The target was a LysR family transcriptional regulator from Desulfonatronum, possibly a single domain of the full protein. Its binding site lay mostly on helices, with some loop residues, and mixed charged side chains with aromatic ones.

Target sequence: MEHHPCQDAKQTPILRLHVWFEVDTGHFFGLGRAQLLERIQQHGSLRKAAEEMHMSYRAAWGKIKNSEEVMGIKLVEKVGGNKSGYRLTNEGRRIMEQFFAWYKQLEKTALQSGGEMLPWEARRFRADD

The binder was a nanobody, numbered here sequentially along its chain.

Starting sequence: QVQLVESGGGLVQPGGSLRLSCAASGFDFEFYTMNWYRQVPGQGLEWVTSIGILETTFYADSVKGRFTVSRDNPKSTVSLQMNSLKPEDTGVYYCMATTWLNGPEEHWGQGTQVTVSS

Computed backbone of the complex, before any changes:
């Protein structure tokens, strides 16, 4: 049975998919931290990345360092002498991009199976919505 | 056999518009971050804009509000809409694809000339 949003609903639903991994001691890595890394790579600045994510510098720094400790991997490294200058390590770039590739596949699968199993069809969330 | 081919460059008046296109082949386009760089006369290579695999966009301060990057994954194409062009936008525009999925990859096109002049 196929559900047509234009016939039954005023608006098309948007799939929101928030996913992360945990260990016994808490958060390991997830979409929010991958998005933070993407912005660090772009700006070379943890402060600017935190601002774009609407969080404090201290919160952003804490999230990255927590994941590094739990994973046993450095994700970022300082650039220059100031505390807000950062870039991704090679491992950080690889992990971020592997996570995004996996997330993209997960989102596609969720939309497809949702359309088959739910009485509505949703569209993908886009950052410029 | 990876190939990136830019097109859409040309000569325009200040305040004009151009739309650049980059056609990609030989790789799994949707899993690459796509970038535009430009070589401005008398200056080094300058990053202009990027669009990620989840379509997050980033812009250099000098082009924010005037340039818009987009991608069409089914057609393996990235586009750059350039509005309100200025003489300082003159240069050779390069399309560049990157990924770190299976180790670092970096692929460059040959570039397309954009000239903004009276």
């Amino acid at each position: 049975m196929e559900h047509h949003p234009c016939q039954d609903a005023k608006q098309t639903p948007i799939l929101r998919l928030h996913v992360w991994f945990e260990v016994d001691t808490g958060h390991f890595f997830g979409l929010g931290r991958a998005q933070l890394l993407e912005r660090i790579q772009q700006h070379g600045s943890l402060r600017k990345a935190a601002e774009e994510m609407h969080m404090s510098y201290r919160a952003a720094w804490g999230k990255i360092k927590n994941s590094e400790e739990v994973m046993g991997i450095k994700l970022v490294e300082k650039v220059g002498g100031n505390k807000s200058g950062y870039r991704l390590t090679n491992e950080g770039r690889r992990i971020m991009e592997q996570f995004f590739a996996w997330y993209k596949q997960l989102e596609k699968t969720a939309l497809q199976s949702g359309g088959e199993m739910l009485p509505w069809e949703a569209r993908r969330f886009r950052a410029d919505d | 056999q990876v190939q990136l081919v830019e097109s859409g460059g040309g000569l325009v008046q200040p305040g004009g518009s151009l739309r650049l296109s980059c056609a990609a082949s030989g790789f799994d386009f949707e899993f690459y971050t796509m970038n535009w760089y430009r070589q401005v006369p008398g200056q080094g290579l300058e990053w202009v804009t990027s669009i990620g695999i989840l379509e997050t966009t980033f812009y250099a301060d000098s082009v924010k509000g005037r340039f818009t990057v987009s991608r069409d994954n089914p057609k393996s194409t990235v586009s750059l809409q350039m509005n309100s062009l200025k003489p300082e936008d003159t240069g050779v525009y390069y399309c560049m694809a990157t990924t770190w999925l299976n180790g670092p990859e970096e692929h460059w096109g040959q570039g397309t000339q954009v000239t903004v002049s009276s």

Each design carried one mutation and was compared with the parent sequence, the best design up to that point. All structures and outcomes reflect a model's predictions, and none was measured at the bench.

## Design 1: L54D

L54D was predicted to make binding much weaker. In the parent sequence, L54 of CDR2 rested against target F100, Y103 and K104, whereas the mutant could not be placed reliably. A short, charged aspartate was probably ill suited to this largely aromatic surface, even with a lysine nearby.

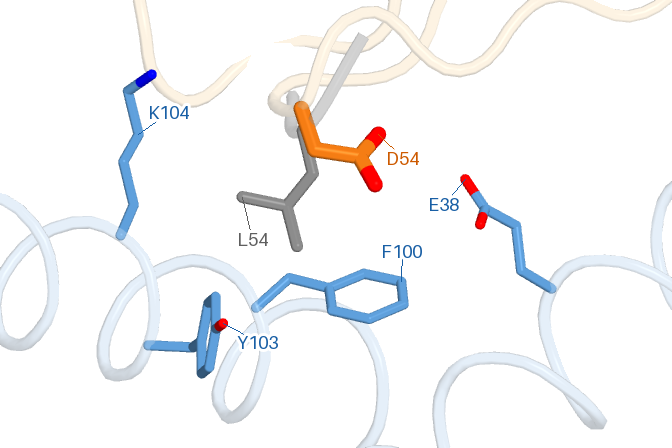
L54D overlaid on the parent's pose, with the old side chain in gray, the new one in orange, and target E38, F100, Y103 and K104 in blue. Throughout, dashed lines are the polar contacts of just the one model drawn; some don't hold up in repeat predictions, and the text doesn't count them.

## Design 2: I53D

In silico, I53D sharply lowered affinity for the target. I53, also in CDR2, had packed against target F100 and A101 and made a backbone hydrogen bond to K104. No dependable binding mode emerged with aspartate. The likely cost was stripping water from a charged group to bury it against nonpolar side chains.

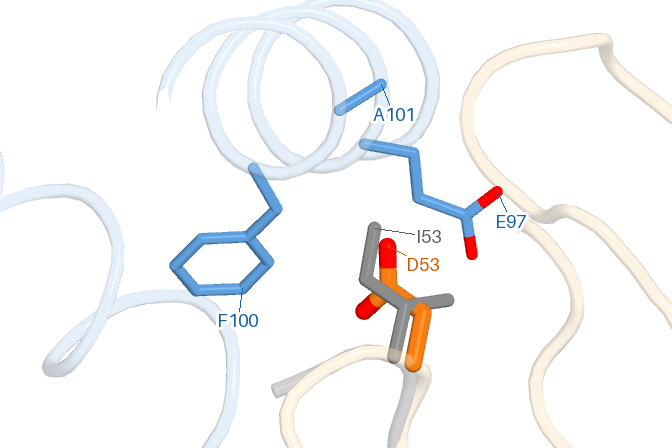
I53D overlaid on the parent's pose, beside target E97, F100 and A101.

## Design 3: F58N

The F58N mutant was expected to bind far less avidly than the parent sequence. The CDR2 ring had lain across target E38, R39 and Q42, and without it the modelled placement became uncertain. Although these residues have polar tips, their carbon stems can support a flat ring, and asparagine presumably covered too little of them.

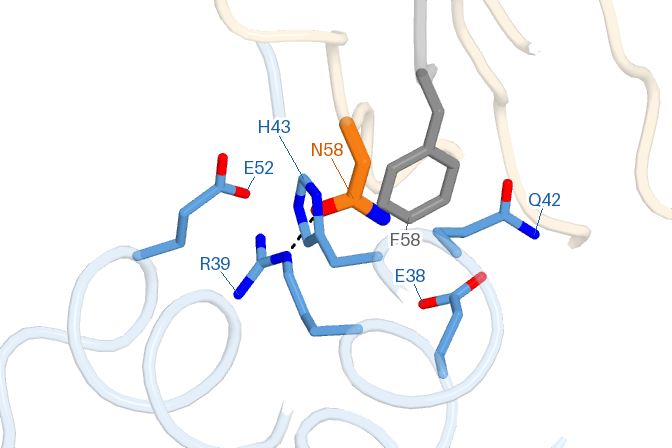
F58N near target E38, R39, Q42, H43 and E52.

## Design 4: F58W

With F58W in place, the modelled nanobody bound more loosely. Tryptophan kept the contacts with target E38, R39 and Q42 and added a hydrogen bond to E52. Elsewhere, binder I53 gained packing on target K104, but framework residue W47 lost its contact with target Q42. The larger ring may have disturbed the local fit by more than the new bond repaid.

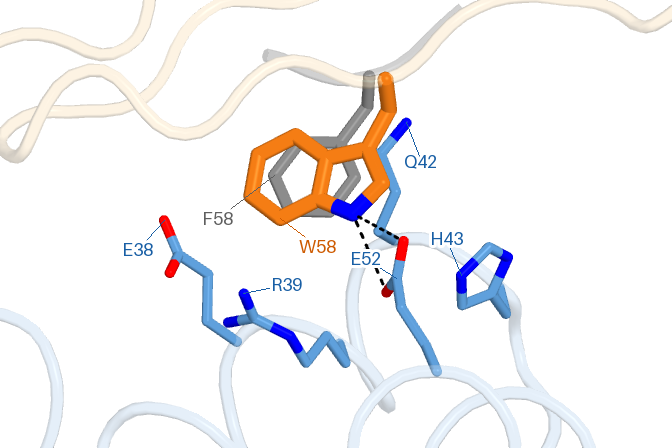
F58W with target E38, R39, Q42, H43 and E52.

## Design 5: E55L

Introducing E55L gave looser predicted binding. E55 in CDR2 had formed a salt bridge with R124 in a target loop, while leucine only leaned on nearby R126. Nonpolar contact apparently could not replace charge pairing beside these arginines.

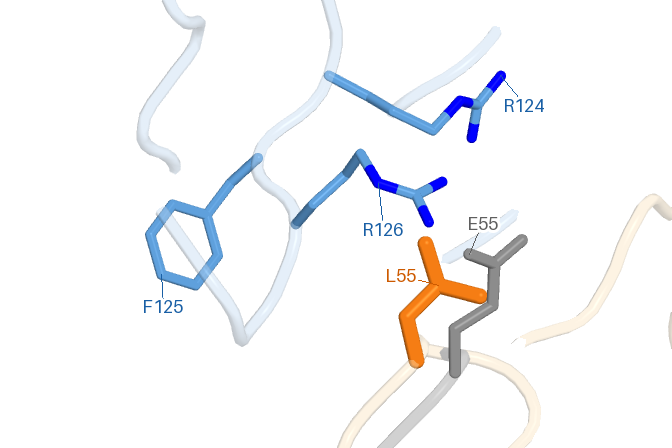
E55L beside target R124, F125 and R126.

## Design 6: W100Y

The W100Y variant was computed to bind about as strongly as the parent sequence. W100 in CDR3 had packed on target N90, R93 and E97, with a backbone hydrogen bond to E97. Tyrosine kept the R93 and E97 interactions, traded N90 for R94 and hydrogen-bonded to R93, while binder L101 gained contact with target E97. Either ring seemed adequate, and W100 was retained.

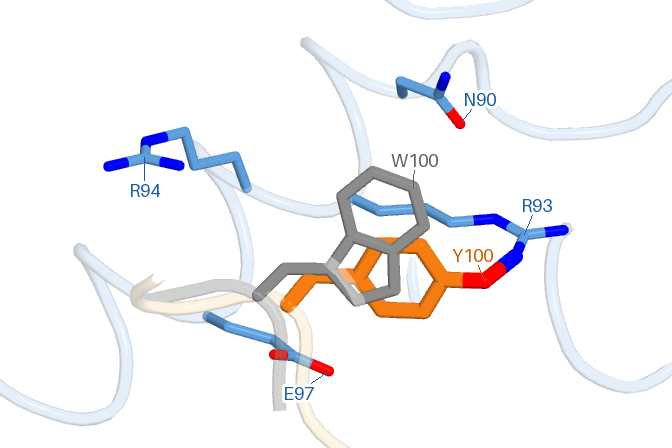
W100Y among target N90, R93, R94 and E97.

## Design 7: F31N

F31N made no appreciable difference to predicted binding. F31 in CDR1 had rested on target A101 and K104, whereas asparagine only grazed A101. The ring's packing therefore seemed to contribute little. With nothing gained, the parent sequence kept F31.

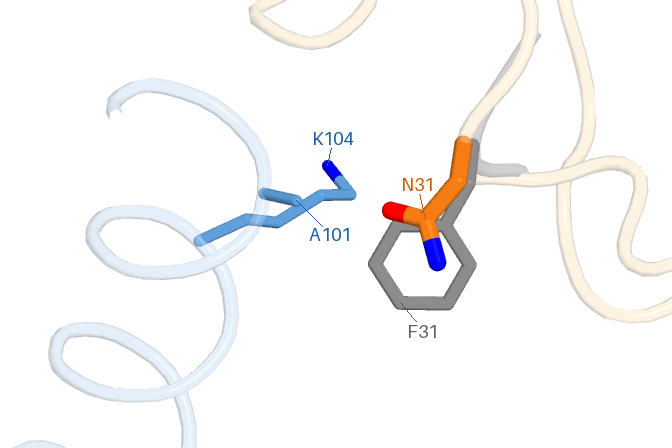
F31N next to target A101 and K104.

## Design 8: E30Y

In silico, E30Y caused a large drop in affinity. E30 in CDR1 had packed against target K104 and formed a salt bridge with K108; the tyrosine variant had no well-defined position on the target. Losing the negative charge beside these lysines was a plausible cause, though the ring's bulk may also have mattered.

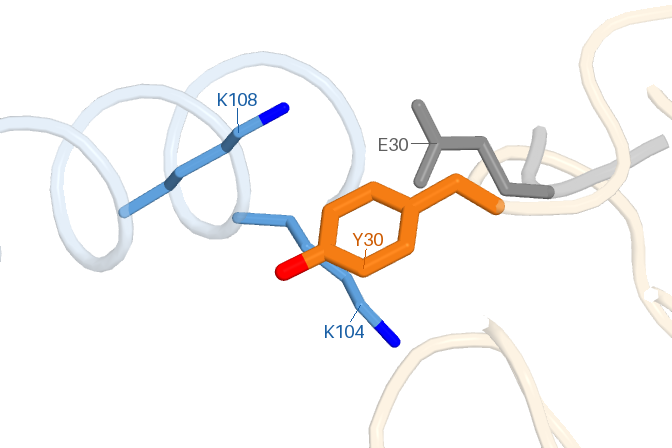
E30Y with target K104 and K108.

## Design 9: L101I

The L101I mutant was predicted to bind more avidly than the parent sequence. Leucine in CDR3 had contacted target Q98 and A101. Isoleucine packed on E97 and Q98 instead and made a backbone hydrogen bond to Q98. Binder I53 also reached target E97, and binder T98 hydrogen-bonded to target R93. Branching closer to the backbone may have settled CDR3 more snugly against the helix. This design became the parent sequence.

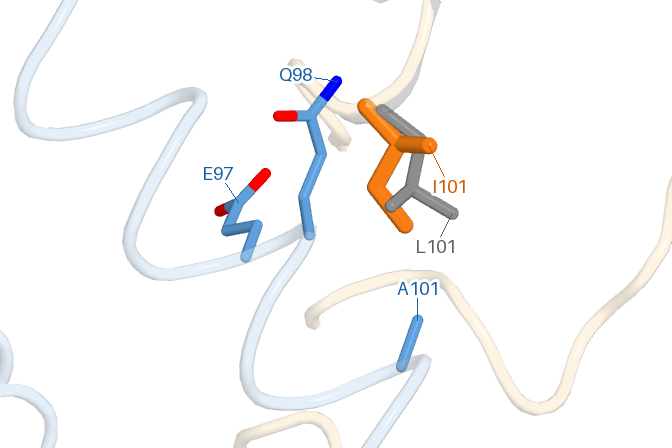
L101I against target E97, Q98 and A101.

## Design 10: F58Y

Once F58Y was added to the new parent sequence, the modelled binder held the target much more loosely. Tyrosine hydrogen-bonded to target E38 and still packed on E38 and Q42, but lost R39. The bond from binder T98 to target R93 also disappeared. Accommodating the hydroxyl may have shifted the ring. As with tryptophan, an extra hydrogen bond came with a worse prediction.

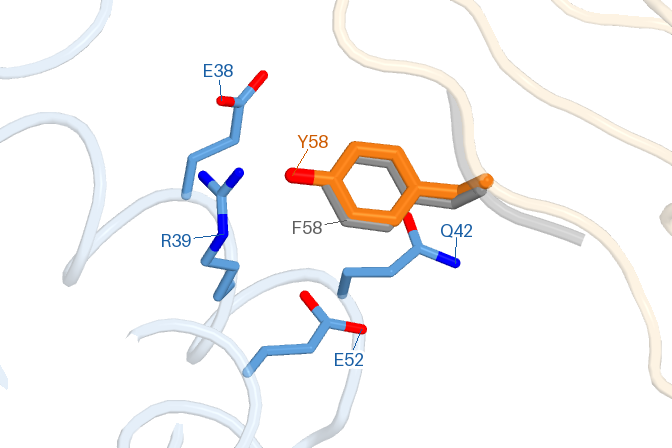
F58Y near target E38, R39, Q42 and E52.

## Design 11: L54F

Introducing L54F led to looser computed binding. Phenylalanine touched target F100, Y103 and K104 just as leucine had, but contacts changed around it. Binder E30 gained packing on target K108, as did I53 on target A101, and binder T57 made a backbone hydrogen bond to target Q42. Against this, binder W47 left target Q42, I53 left target E97, and E55 lost its salt bridge with target R124. The bulkier ring probably displaced CDR2, suggesting that size mattered here as well as hydrophobicity.

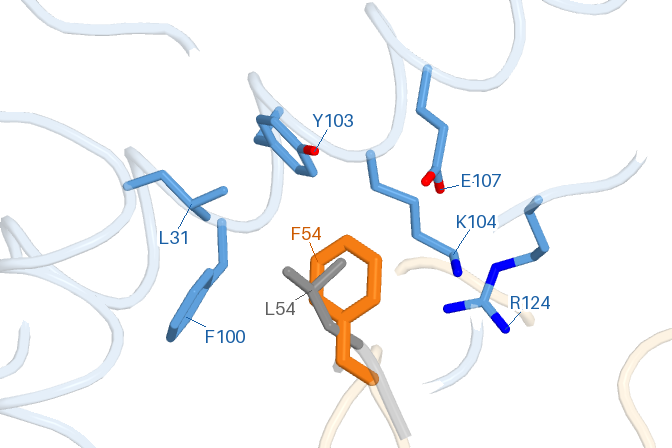
L54F with target L31, F100, Y103, K104, E107 and R124.

## Design 12: T56N

The T56N variant was expected to bind less strongly. In the parent sequence, T56 of CDR2 now hydrogen-bonded to target E38, and asparagine did the same. The only lost contact was between binder W47 and target Q42, so the local interactions did not readily explain the decline.

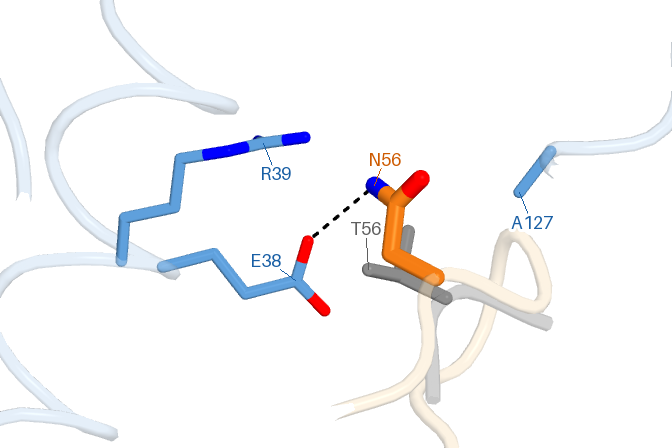
T56N beside target E38, R39 and A127.

## Design 13: E55F

E55F was predicted to make binding far weaker. By this stage, binder E55 formed salt bridges with both R124 and R126 of the target. Phenylalanine packed against those arginines but could not balance their charge, and binder I53 lost contact with target E97. Together with E55L, this pointed to a need for negative charge here.

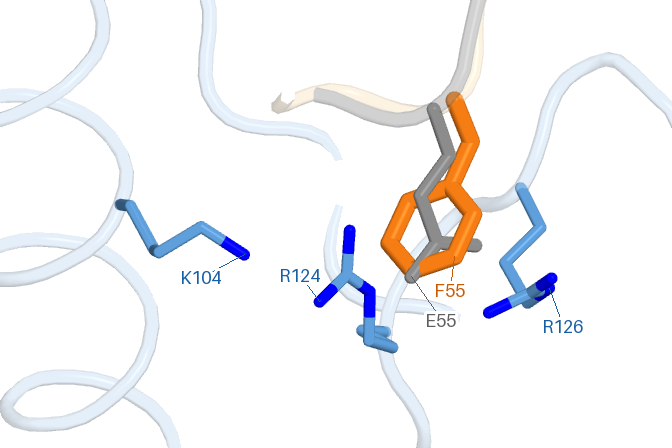
E55F near target K104, R124 and R126.

## Design 14: T56L

In silico, T56L left affinity essentially unaltered. Leucine gave up threonine's hydrogen bond to target E38 and instead packed on E38, R39 and A127, which perhaps compensated. Since asparagine had kept the bond and fared worse, that bond alone did not seem to decide the outcome. T56 stayed in the parent sequence.

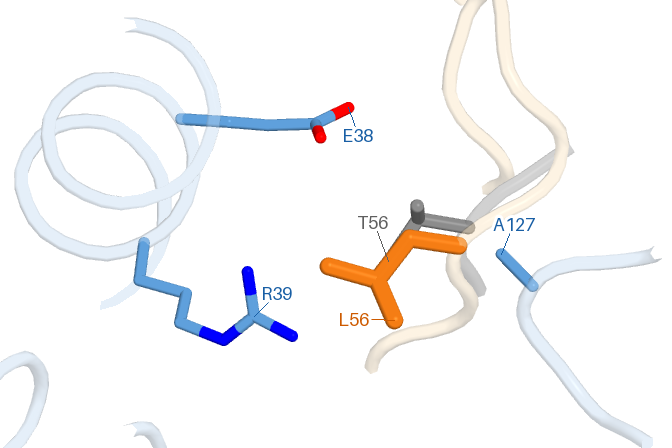
T56L with target E38, R39 and A127.

## Design 15: T99S

The T99S mutant was expected to bind more avidly than the parent sequence. T99 in CDR3 had hydrogen-bonded to target E97 at the start, but by now only brushed it, as did serine. The contacts offered no explanation, although removing a methyl group might have eased the loop's conformation. T99S was kept.

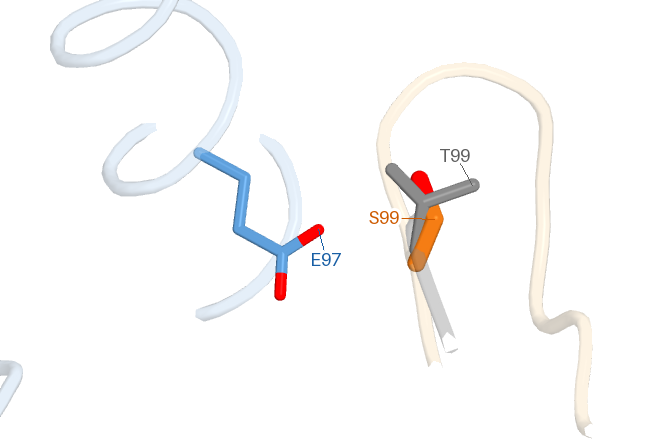
T99S next to target E97.

## The resulting binder

The best design combined L101I and T99S. It was predicted to bind far better than the starting nanobody, with moderate confidence in the modelled interface.

Final sequence: QVQLVESGGGLVQPGGSLRLSCAASGFDFEFYTMNWYRQVPGQGLEWVTSIGILETTFYADSVKGRFTVSRDNPKSTVSLQMNSLKPEDTGVYYCMATSWINGPEEHWGQGTQVTVSS

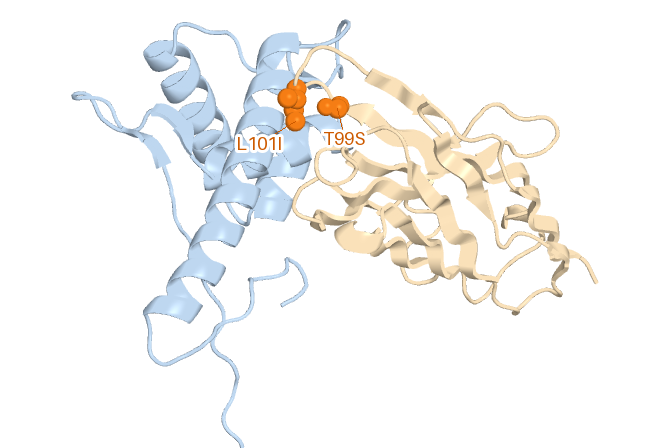
The final complex, with the target in pale blue, the binder in pale orange, and the side chains changed by L101I and T99S as orange spheres.

## What the predictions favored

The predictions favored a CDR2 with closely fitted nonpolar side chains: I53 and L54 against the surface around target F100, and F58 across target E38, R39 and Q42. They also favored acidic residues facing the target's basic ones, with binder E30 at K108 and binder E55 at R124 and R126.

In CDR3, they preferred isoleucine at 101, against target E97 and Q98, and serine at 99, while either tryptophan or tyrosine served at 100. Binder position 31 tolerated asparagine, and position 56 accepted threonine or leucine.

The changes to avoid in the binder were aspartate at 53 or 54, a bulky ring at 54, hydrophobic replacements for the glutamates at 30 and 55, and asparagine at 56. At 58, smaller, larger and hydroxyl-bearing replacements all lowered predicted binding, even when they added a hydrogen bond.